# Nanobody mutations against a plant glutaredoxin domain

The starting design was a 126-residue nanobody, modelled against a glutaredoxin domain-containing protein from flowering plants (Mesangiospermae).

Target: MERVSRMVSEKPVVIFSKNSCCMSHTIKSLFCDLGVHPSVHELDEMQRGREIEAALSRLGCNPTVPAVFIGGELVGGENEVMSLHLQRSLKPMLKRAGALWV

Starting nanobody: QVQLVESGGGLVQAGDSLRLSCAASGRTLGNRAMGWFRQALGKEREFVAVISGISGSTYYTDSVKGRFTISRDNAKNTVYLQMNSLKPEDTAVYYCARAVIFVPGRPPPEENYDYWGQGTQVTVSS

The two are predicted to dock like this:
């Protein structure tokens, strides 16, 4: 839990994912187009990936990945991020989190 | 570095209202979730309410739902707790705290708060 707390504080946007999951292209493209550079953690490449995944599960992340945090708030996975974008809510959230300055 | 200072506590009668304020010194209170906790004499500190800095989502403990309202004013770097229909059971020291993690629909565990205020006393006489 403390490790996840520190990780979500690294940048305004933090993503937990696995390389075996193919969702990340769409989300990474979207953030790149917006000029946002998330901190991305590929749990299947990390020594403590299983610990982090267990902590995400205790937070109520189901499925545990993908998990997108904006300003420390769990937004969800690809579908939730894309829904916020289509509703034009994503940019305001990113501005409030300090990820966008324009 | 964030410092949190609560104010607005006092002695009131049952049925009265009070509004607590939590002012942050520092630039970016507004992008983190903020919560209120309370601790009655001889009891463990308990969660009261939390508000997101990102989505504006709120969550309340059952005993205050419908009576208390948490709000924030990011321009003033301040979080409020409007307490209506106060009961003697609401008597406690009220603490403001900043959460590192927020999951909508769930109160963050106390371990996920990184800054705490010194508290303000609310006393509700019968």
């Amino acid at each position: 839990m403390e490790r996840v707390s520190r990780m979500v504080s690294e940048k305004p946007v933090v993503i937990f994912s696995k390389n075996s999951c193919c969702m990340s292209h769409t989300i990474k493209s979207l953030f790149c187009d917006l000029g946002v550079h998330p901190s991305v953690h590929e749990l299947d490449e990390m020594q403590r990936g299983r610990e982090i995944e267990a902590a995400l599960s205790r937070l109520g992340c189901n499925p545990t990945v993908p998990a997108v945090f904006i300003g420390g708030e769990l937004v969800g996975g690809e579908n939730e991020v894309m829904s916020l974008h289509l509703q034009r809510s994503l940019k305001p959230m990113l501005k409030r989190a300090g990820a966008l300055w324009v | 570095q964030v410092q949190l200072v609560e104010s607005g506590g006092g002695l009131v009668q049952a049925g009265d209202s009070l509004r607590l304020s939590c002012a942050a010194s520092g630039r970016t209170l507004g992008n983190r979730a903020m919560g209120w906790f309370r601790q009655a004499l001889g009891k463990e500190r308990e969660f009261v309410a939390v508000i997101s800095g990102i989505s504006g989502s709120t969550y309340y403990t059952d005993s205050v739902k419908g009576r208390f309202t948490i709000s924030r004013d990011n321009a003033k770097n301040t979080v409020y707790l409007q307490m209506n229909s106060l009961k003697p059971e609401d008597t406690a020291v009220y603490y403001c705290a900043r959460a590192v993690i927020f999951v909508p629909g769930r109160p963050p565990p106390e371990e996920n708060y990184d800054y705490w205020g010194q508290g303000t006393q609310v006393t509700v006489s019968s």

Residues are numbered sequentially along each chain, not by an antibody scheme. All structures and outcomes here are computed, and only experiments could confirm them.

The nanobody used all three binding loops. In CDR3, Ile101 lay against the target's Val4, Ser5, Val8 and Leu59, while the backbone of Phe102 hydrogen-bonded to that of target Gly72 and Leu74. In CDR2, Ser52 and Ser55 hydrogen-bonded to target Glu73, and Ile54 nestled among residues including the target's Ile70 and Met93. In CDR1, Asn31 and Arg32 reached the target backbone at Ala97 and Gly71, respectively.

Each step mutated the best design so far and was compared with it.

## Step 1. Position 111

Lysine in place of Glu111 in CDR3 was disfavored by the calculation. The glutamate had grazed target Met1, whereas lysine made no lasting contact. So light a contact hardly explains the result, though the charge reversal may have mattered. Glu111 stayed.

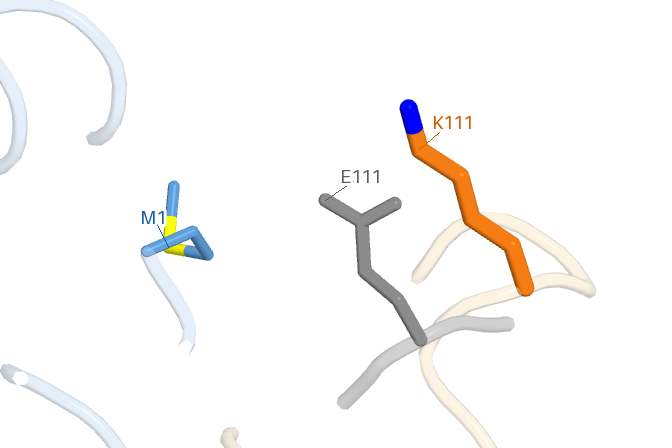
Lysine in place of Glu111 near target Met1, with the old side chain gray, the new one orange and target residues blue. Throughout, dashed lines are the polar contacts of just the one model drawn; the text follows the consensus of the predictions, so the two can differ.

## Step 2. Position 101

Phenylalanine in place of Ile101 was predicted to diminish binding sharply. Isoleucine had fitted against target Val4, Ser5, Val8 and Leu59, but the mutant could not be placed reliably. Both side chains are hydrophobic, so the rigid ring was probably the wrong size or shape. Ile101 was retained.

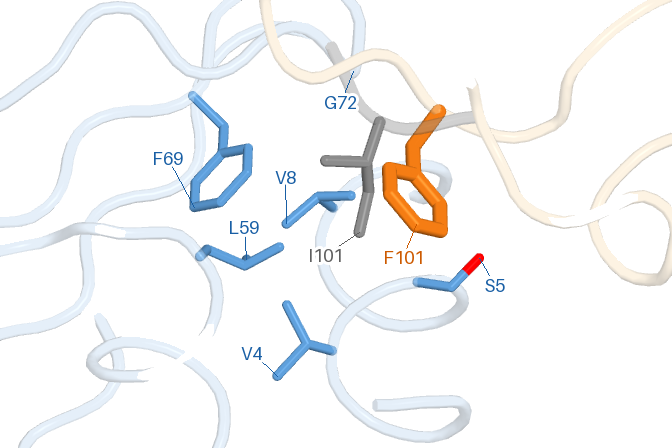
Phenylalanine in place of Ile101, with target Val4, Ser5, Val8 and Leu59.

## Step 3. Position 102

The calculation disfavored arginine in place of Phe102. Phenylalanine had rested against target Glu73 while its backbone paired with Gly72 and Leu74. Arginine might seem a natural partner for glutamate, yet the binding arrangement became uncertain, and the mutation was dropped.

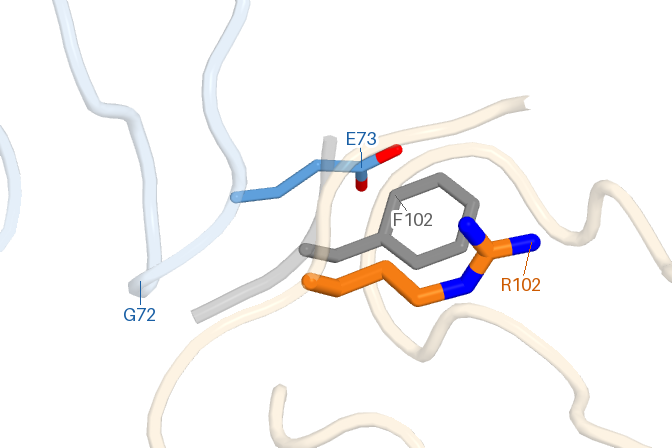
Arginine in place of Phe102, beside target Gly72 and Glu73.

## Step 4. Position 102

Tyrosine in place of Phe102 was predicted to boost binding. It preserved the backbone pairing and the contact with target Glu73, suggesting that an aromatic ring suits this site. In CDR2, the backbones of Gly53 and Ile54 gained hydrogen bonds to Glu73, while Ile54 lost its packing against target Gly71, Arg96 and Ala97. Tyr102 was carried forward.

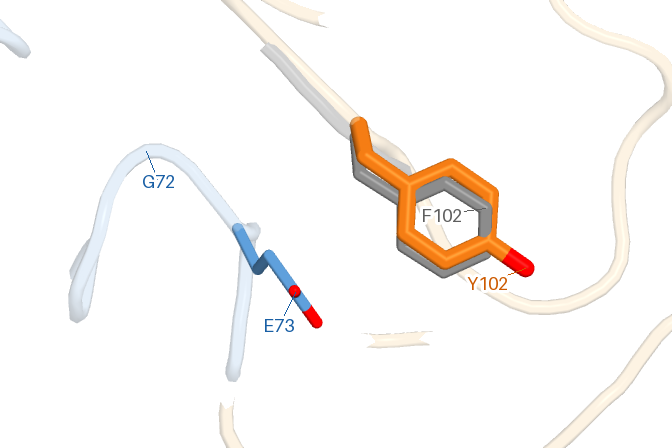
Tyrosine in place of Phe102, beside target Gly72 and Glu73.

## Step 5. Positions 32 and 102

Histidine in place of Arg32, with asparagine in place of Tyr102, was strongly disfavored. Arg32 had been hydrogen-bonding to target Ser9 and the Gly71 backbone, and Tyr102 had covered Glu73. No dependable complex emerged. Either the shorter reach or the lost ring could have been responsible, and neither mutation was kept.

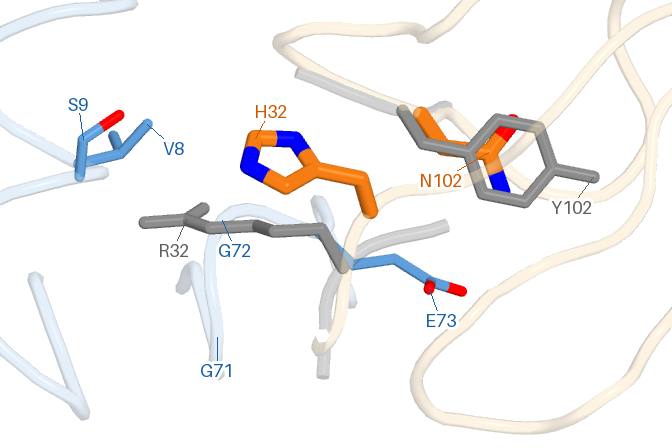
Histidine in place of Arg32 and asparagine in place of Tyr102, with target Ser9, Gly71, Gly72 and Glu73.

## Step 6. Positions 32 and 104

Serine in place of Arg32 and alanine in place of Pro104 together greatly diminished predicted binding. The nanobody's placement became unclear. Serine is probably too short for arginine's hydrogen bonds, while proline, which only brushed target Leu74, may have stiffened CDR3. Both were discarded, their effects unseparated.

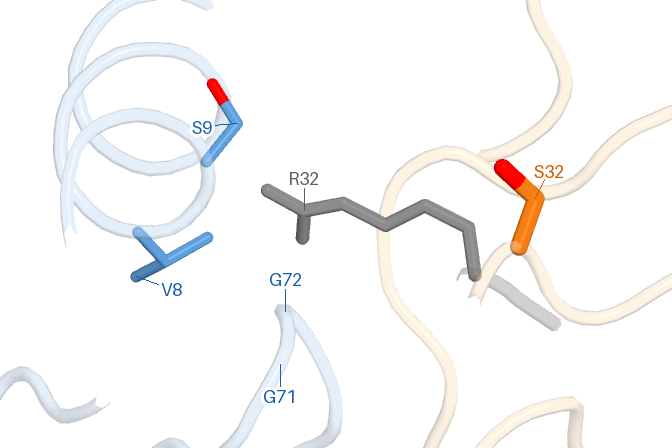
Serine in place of Arg32, near target Ser9 and Gly71.

## Step 7. Positions 32 and 101

The calculation heavily disfavored glutamate in place of Arg32 combined with glutamine in place of Ile101. The model settled on no reliable arrangement. Glutamate cannot donate hydrogen bonds as arginine does, and glutamine is polar for the patch around target Val8 and Leu59. Either could explain the loss, and both were rejected.

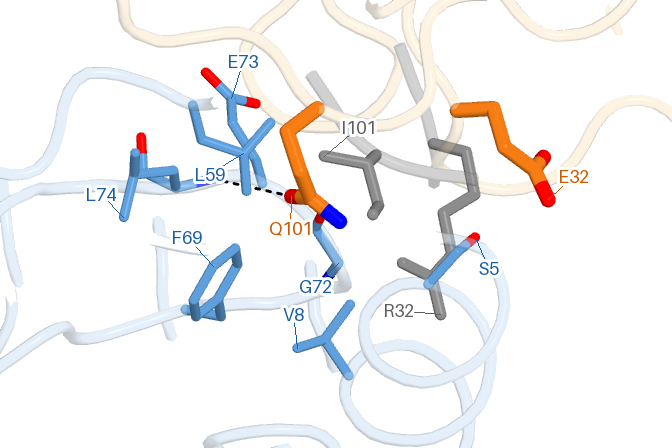
Glutamate in place of Arg32 and glutamine in place of Ile101, with target Ser5, Val8, Leu59 and Gly72.

## Step 8. Positions 29 and 108

Phenylalanine in place of Leu29 in CDR1, with serine in place of Pro108 in CDR3, was favored by the calculation. Neither position held a stable contact with the target before or after, so the contacts offer no explanation. Both mutations entered the best design so far, with the credit shared.

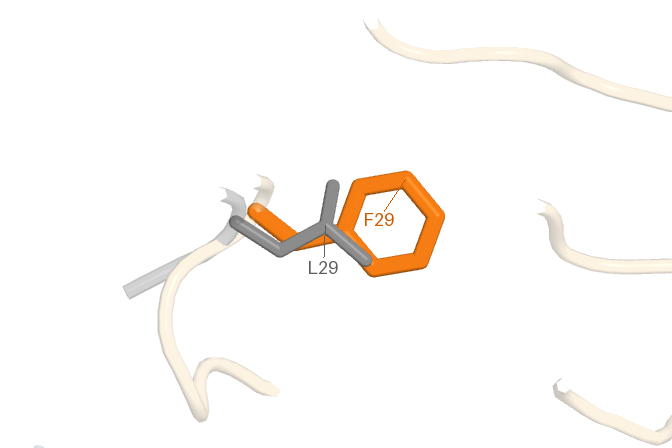
Phenylalanine in place of Leu29, with no target residue close enough to draw.

## Step 9. Position 55

Glycine in place of Ser55 left predicted binding essentially unchanged. By now serine only skimmed target Met93 and Arg96, and glycine did likewise, also grazing Glu73. The nanobody's Ile54 regained contact with Arg96, while Asn31 lost contact with target Ala97. Ser55 remained.

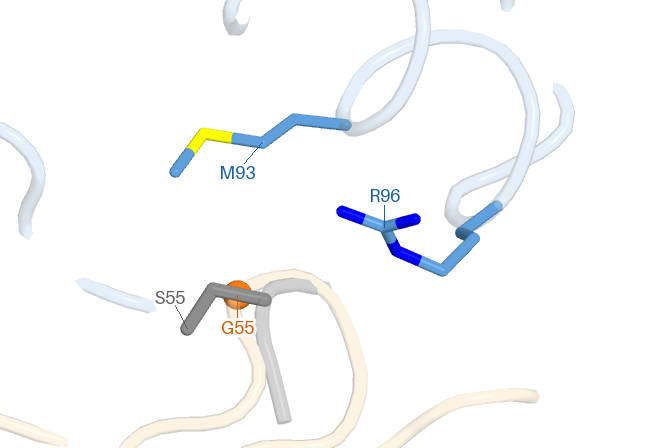
Glycine in place of Ser55, near target Met93 and Arg96.

## Step 10. Positions 32 and 100

Lysine in place of Arg32, with phenylalanine in place of Val100, was predicted to diminish binding severely. Lysine kept the positive charge but lost the hydrogen bonds to target Ser9 and Gly71, retaining only faint contact. Phenylalanine lay against target Ser5, as valine had. This step could not apportion the loss, and both were dropped.

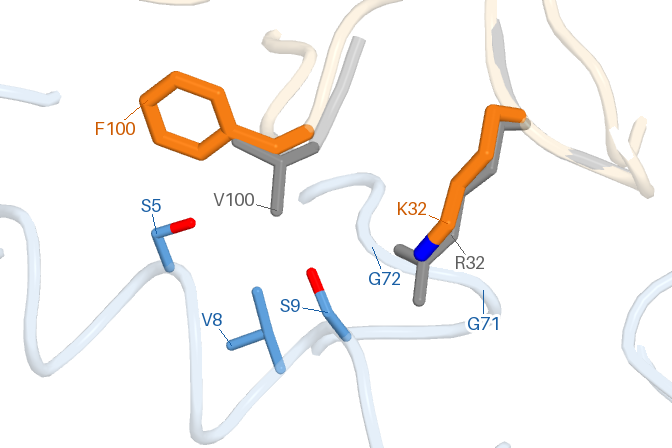
Lysine in place of Arg32 and phenylalanine in place of Val100, with target Ser5, Ser9 and Gly71.

## Step 11. Positions 55 and 104

Alanine in place of Ser55 together with leucine in place of Pro104 was disfavored. Alanine settled against target Met93, while leucine met target Glu73 and Val75 and formed a backbone hydrogen bond with Leu74. However, the nanobody's Asn31 lost contact with Ala97, and Ile54 lost its backbone bond to Glu73. Local gains may have cost contacts elsewhere, and the pair was set aside.

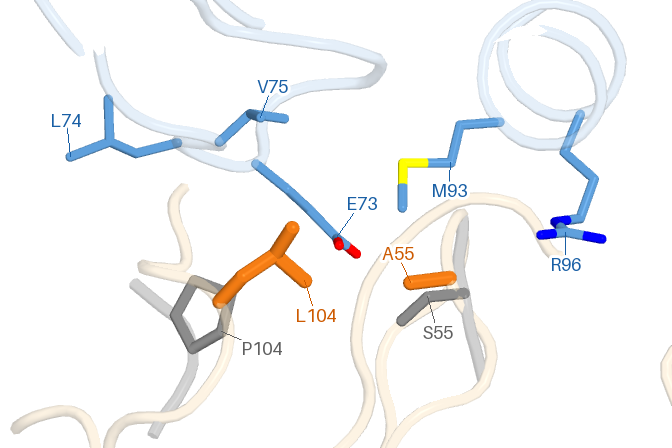
Alanine in place of Ser55 and leucine in place of Pro104, with target Glu73, Leu74, Val75 and Met93.

## Step 12. Positions 55 and 100

Glycine in place of Ser55, with phenylalanine in place of Val100, was strongly disfavored. Contacts hardly changed, with glycine skimming target Met93 and Arg96 and phenylalanine against Ser5. Because glycine alone had been neutral in step 9, phenylalanine was the likely cause, perhaps through excess bulk beside the target helix. Neither was kept.

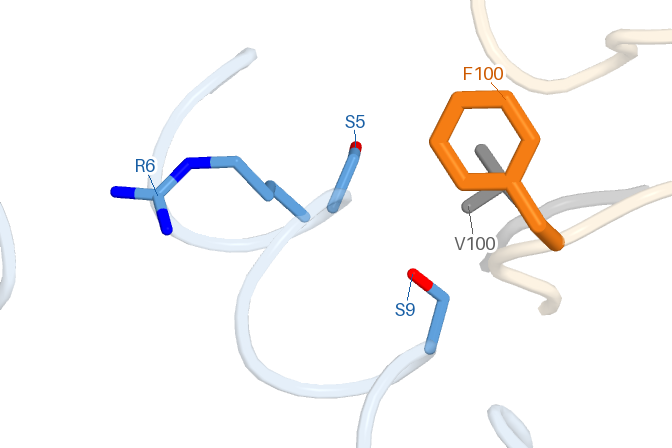
Phenylalanine in place of Val100, with target Ser5, Arg6 and Ser9.

## Step 13. Position 54

Predicted binding fell steeply with tyrosine in place of Ile54. Tyrosine still contacted target Ile70, Glu73 and Met93, but the backbone hydrogen bonds to Glu73 and Arg96 disappeared. The nanobody's Gly53 also lost its bond to Glu73, and Asn31 its contact with Ala97. The larger ring may have pushed CDR2 out of position. Ile54 stayed.

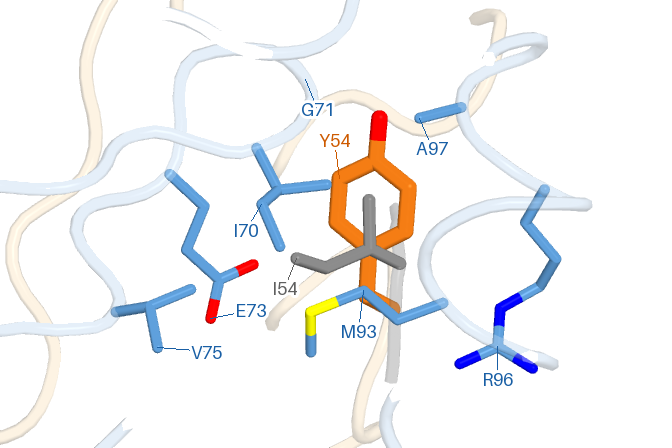
Tyrosine in place of Ile54, with target Ile70, Glu73, Met93 and Arg96.

## Step 14. Position 100

Alanine in place of Val100 was neutral in the calculation. Valine's packing against target Ser5 gave way to light contact with Ser5, Val8 and Gly72. This site apparently tolerated a smaller side chain more readily than a larger one. With nothing gained, Val100 was retained.

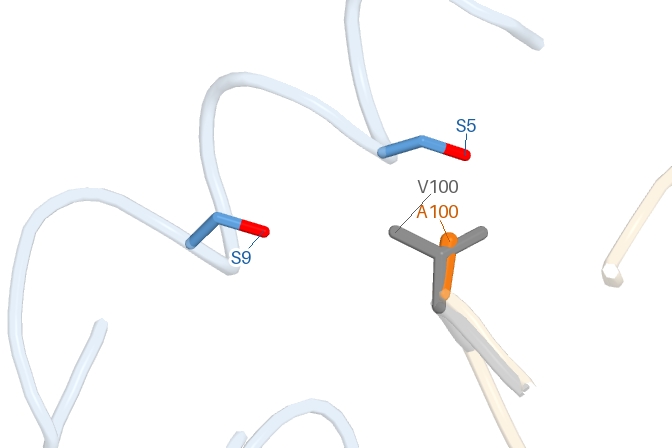
Alanine in place of Val100, near target Ser5 and Ser9.

## Step 15. Position 112

The calculation favored tyrosine in place of Asn112 in CDR3. Asparagine had scarcely reached target Leu59, whereas tyrosine lay against it, plausibly covering more hydrophobic surface. Elsewhere, the nanobody's Ile54 regained contact with Arg96 and Pro104 with Glu73. Ser55 hydrogen-bonded to Glu73 again, while the Gly53 and Ile54 backbones ceased to. Tyr112 was carried forward.

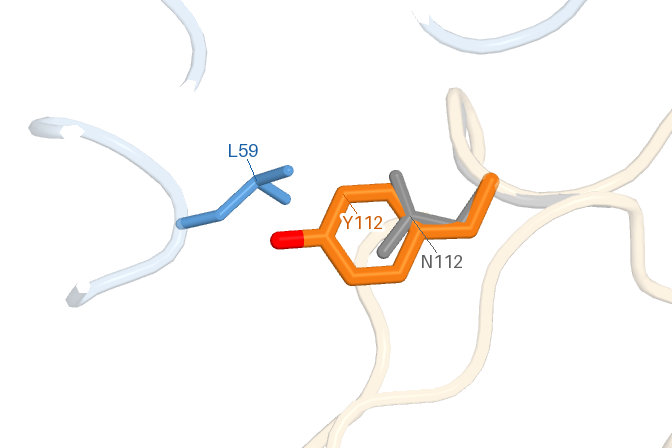
Tyrosine in place of Asn112, beside target Leu59.

## Step 16. Positions 52 and 111

Arginine in place of Ser52, with serine in place of Glu111, was predicted to diminish binding greatly. Ser52 had hydrogen-bonded to target Glu73, and Glu111 had come to rest against Met1. The mutant had no well-defined position on the target. Crowding by arginine is plausible, but either mutation could have contributed, and both were discarded.

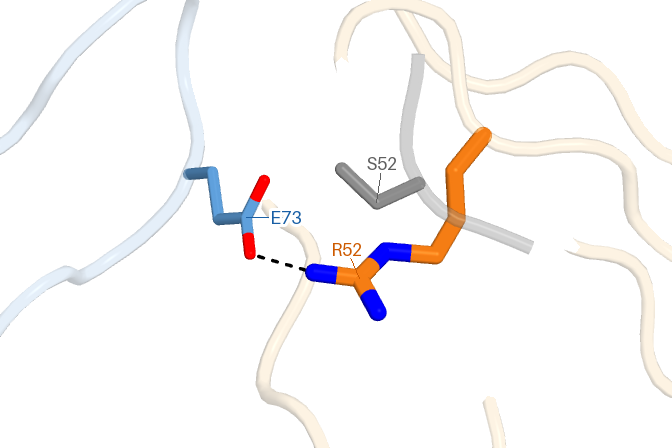
Arginine in place of Ser52, near target Glu73.

## Step 17. Position 55

Arginine in place of Ser55 made no appreciable difference to predicted binding. It exchanged serine's hydrogen bond to target Glu73 for a salt bridge and leaned against Met93, while the nanobody's Arg32 gained packing against Gly71. The cost of shedding water and ordering a long side chain may have offset these gains. Ser55 stayed.

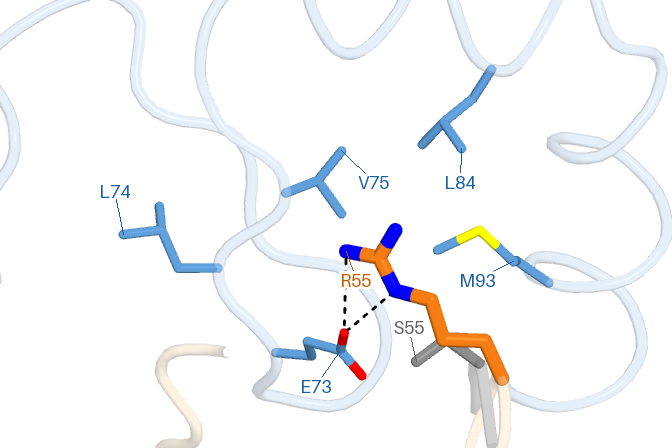
Arginine in place of Ser55, with target Glu73 and Met93.

## Step 18. Position 52

Asparagine in place of Ser52 was strongly disfavored. It still hydrogen-bonded to target Glu73, but neighboring Ser55 no longer did. That loss alone seems insufficient, since position 55 had tolerated substitution. More likely, position 52 had little room beyond a serine. The mutation was rejected.

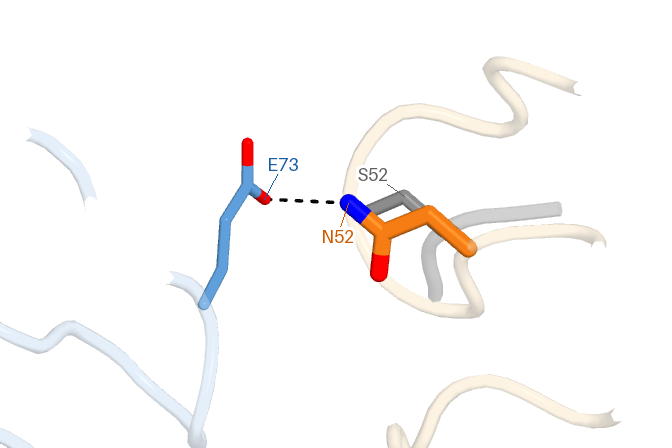
Asparagine in place of Ser52, beside target Glu73.

## Step 19. Positions 100 and 104

Serine in place of Val100, with asparagine in place of Pro104, diminished predicted binding. Serine hydrogen-bonded to target Ser5, but asparagine only grazed Glu73, where proline had sat closely. The nanobody's Arg32 and Ile101 gained contact with Gly71 and Met1, respectively, while Ile54 lost contact with Arg96 and Ser55 its bond to Glu73. Neither mutation could be singled out, and neither was kept.

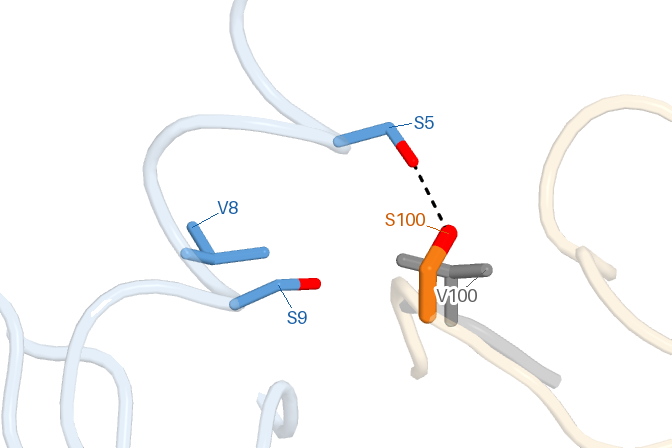
Serine in place of Val100, with target Ser5, Val8 and Ser9.

## The resulting design

The best design overall came from step 15 and carried Phe29, Tyr102, Ser108 and Tyr112. The calculation favored it greatly over the start and modelled its interface with confidence.

Final nanobody: QVQLVESGGGLVQAGDSLRLSCAASGRTFGNRAMGWFRQALGKEREFVAVISGISGSTYYTDSVKGRFTISRDNAKNTVYLQMNSLKPEDTAVYYCARAVIYVPGRPSPEEYYDYWGQGTQVTVSS

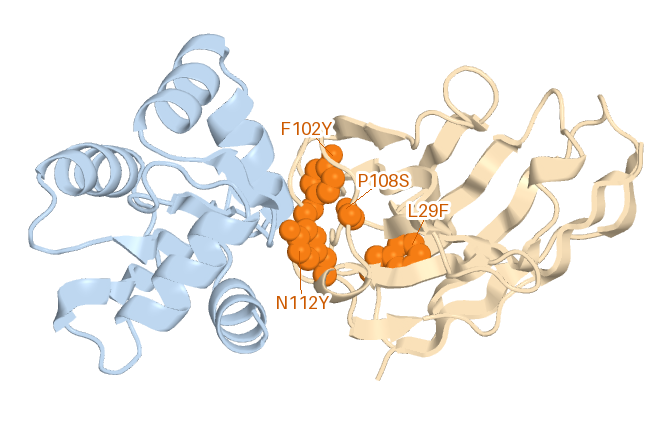
The final complex, with the target pale blue, the nanobody pale orange and side chains that differ from the start as orange spheres.

## What this target wants from a binder

The predictions favor a CDR3 whose backbone pairs with target Gly72 and Leu74, with an aromatic residue at nanobody position 102, preferably tyrosine, over Glu73. Target Leu59 is best met by isoleucine at 101 and tyrosine at 112. Position 100 suits a small nonpolar side chain, valine or alanine.

In CDR2, they favor serine at 52, hydrogen-bonded to target Glu73, and isoleucine at 54 against Met93, while position 55 is permissive. Phe29 and Ser108 are favored as a pair, without direct contact. Arg32 and Pro104 are prudent to keep, although neither was mutated alone.

The predictions argue against aromatic rings at 54, 100 and 101, larger residues at 52, and positive charge at 102 or 111. An added salt bridge or hydrogen bond did not in itself raise predicted binding, so each new contact needs weighing against the fit of the whole interface.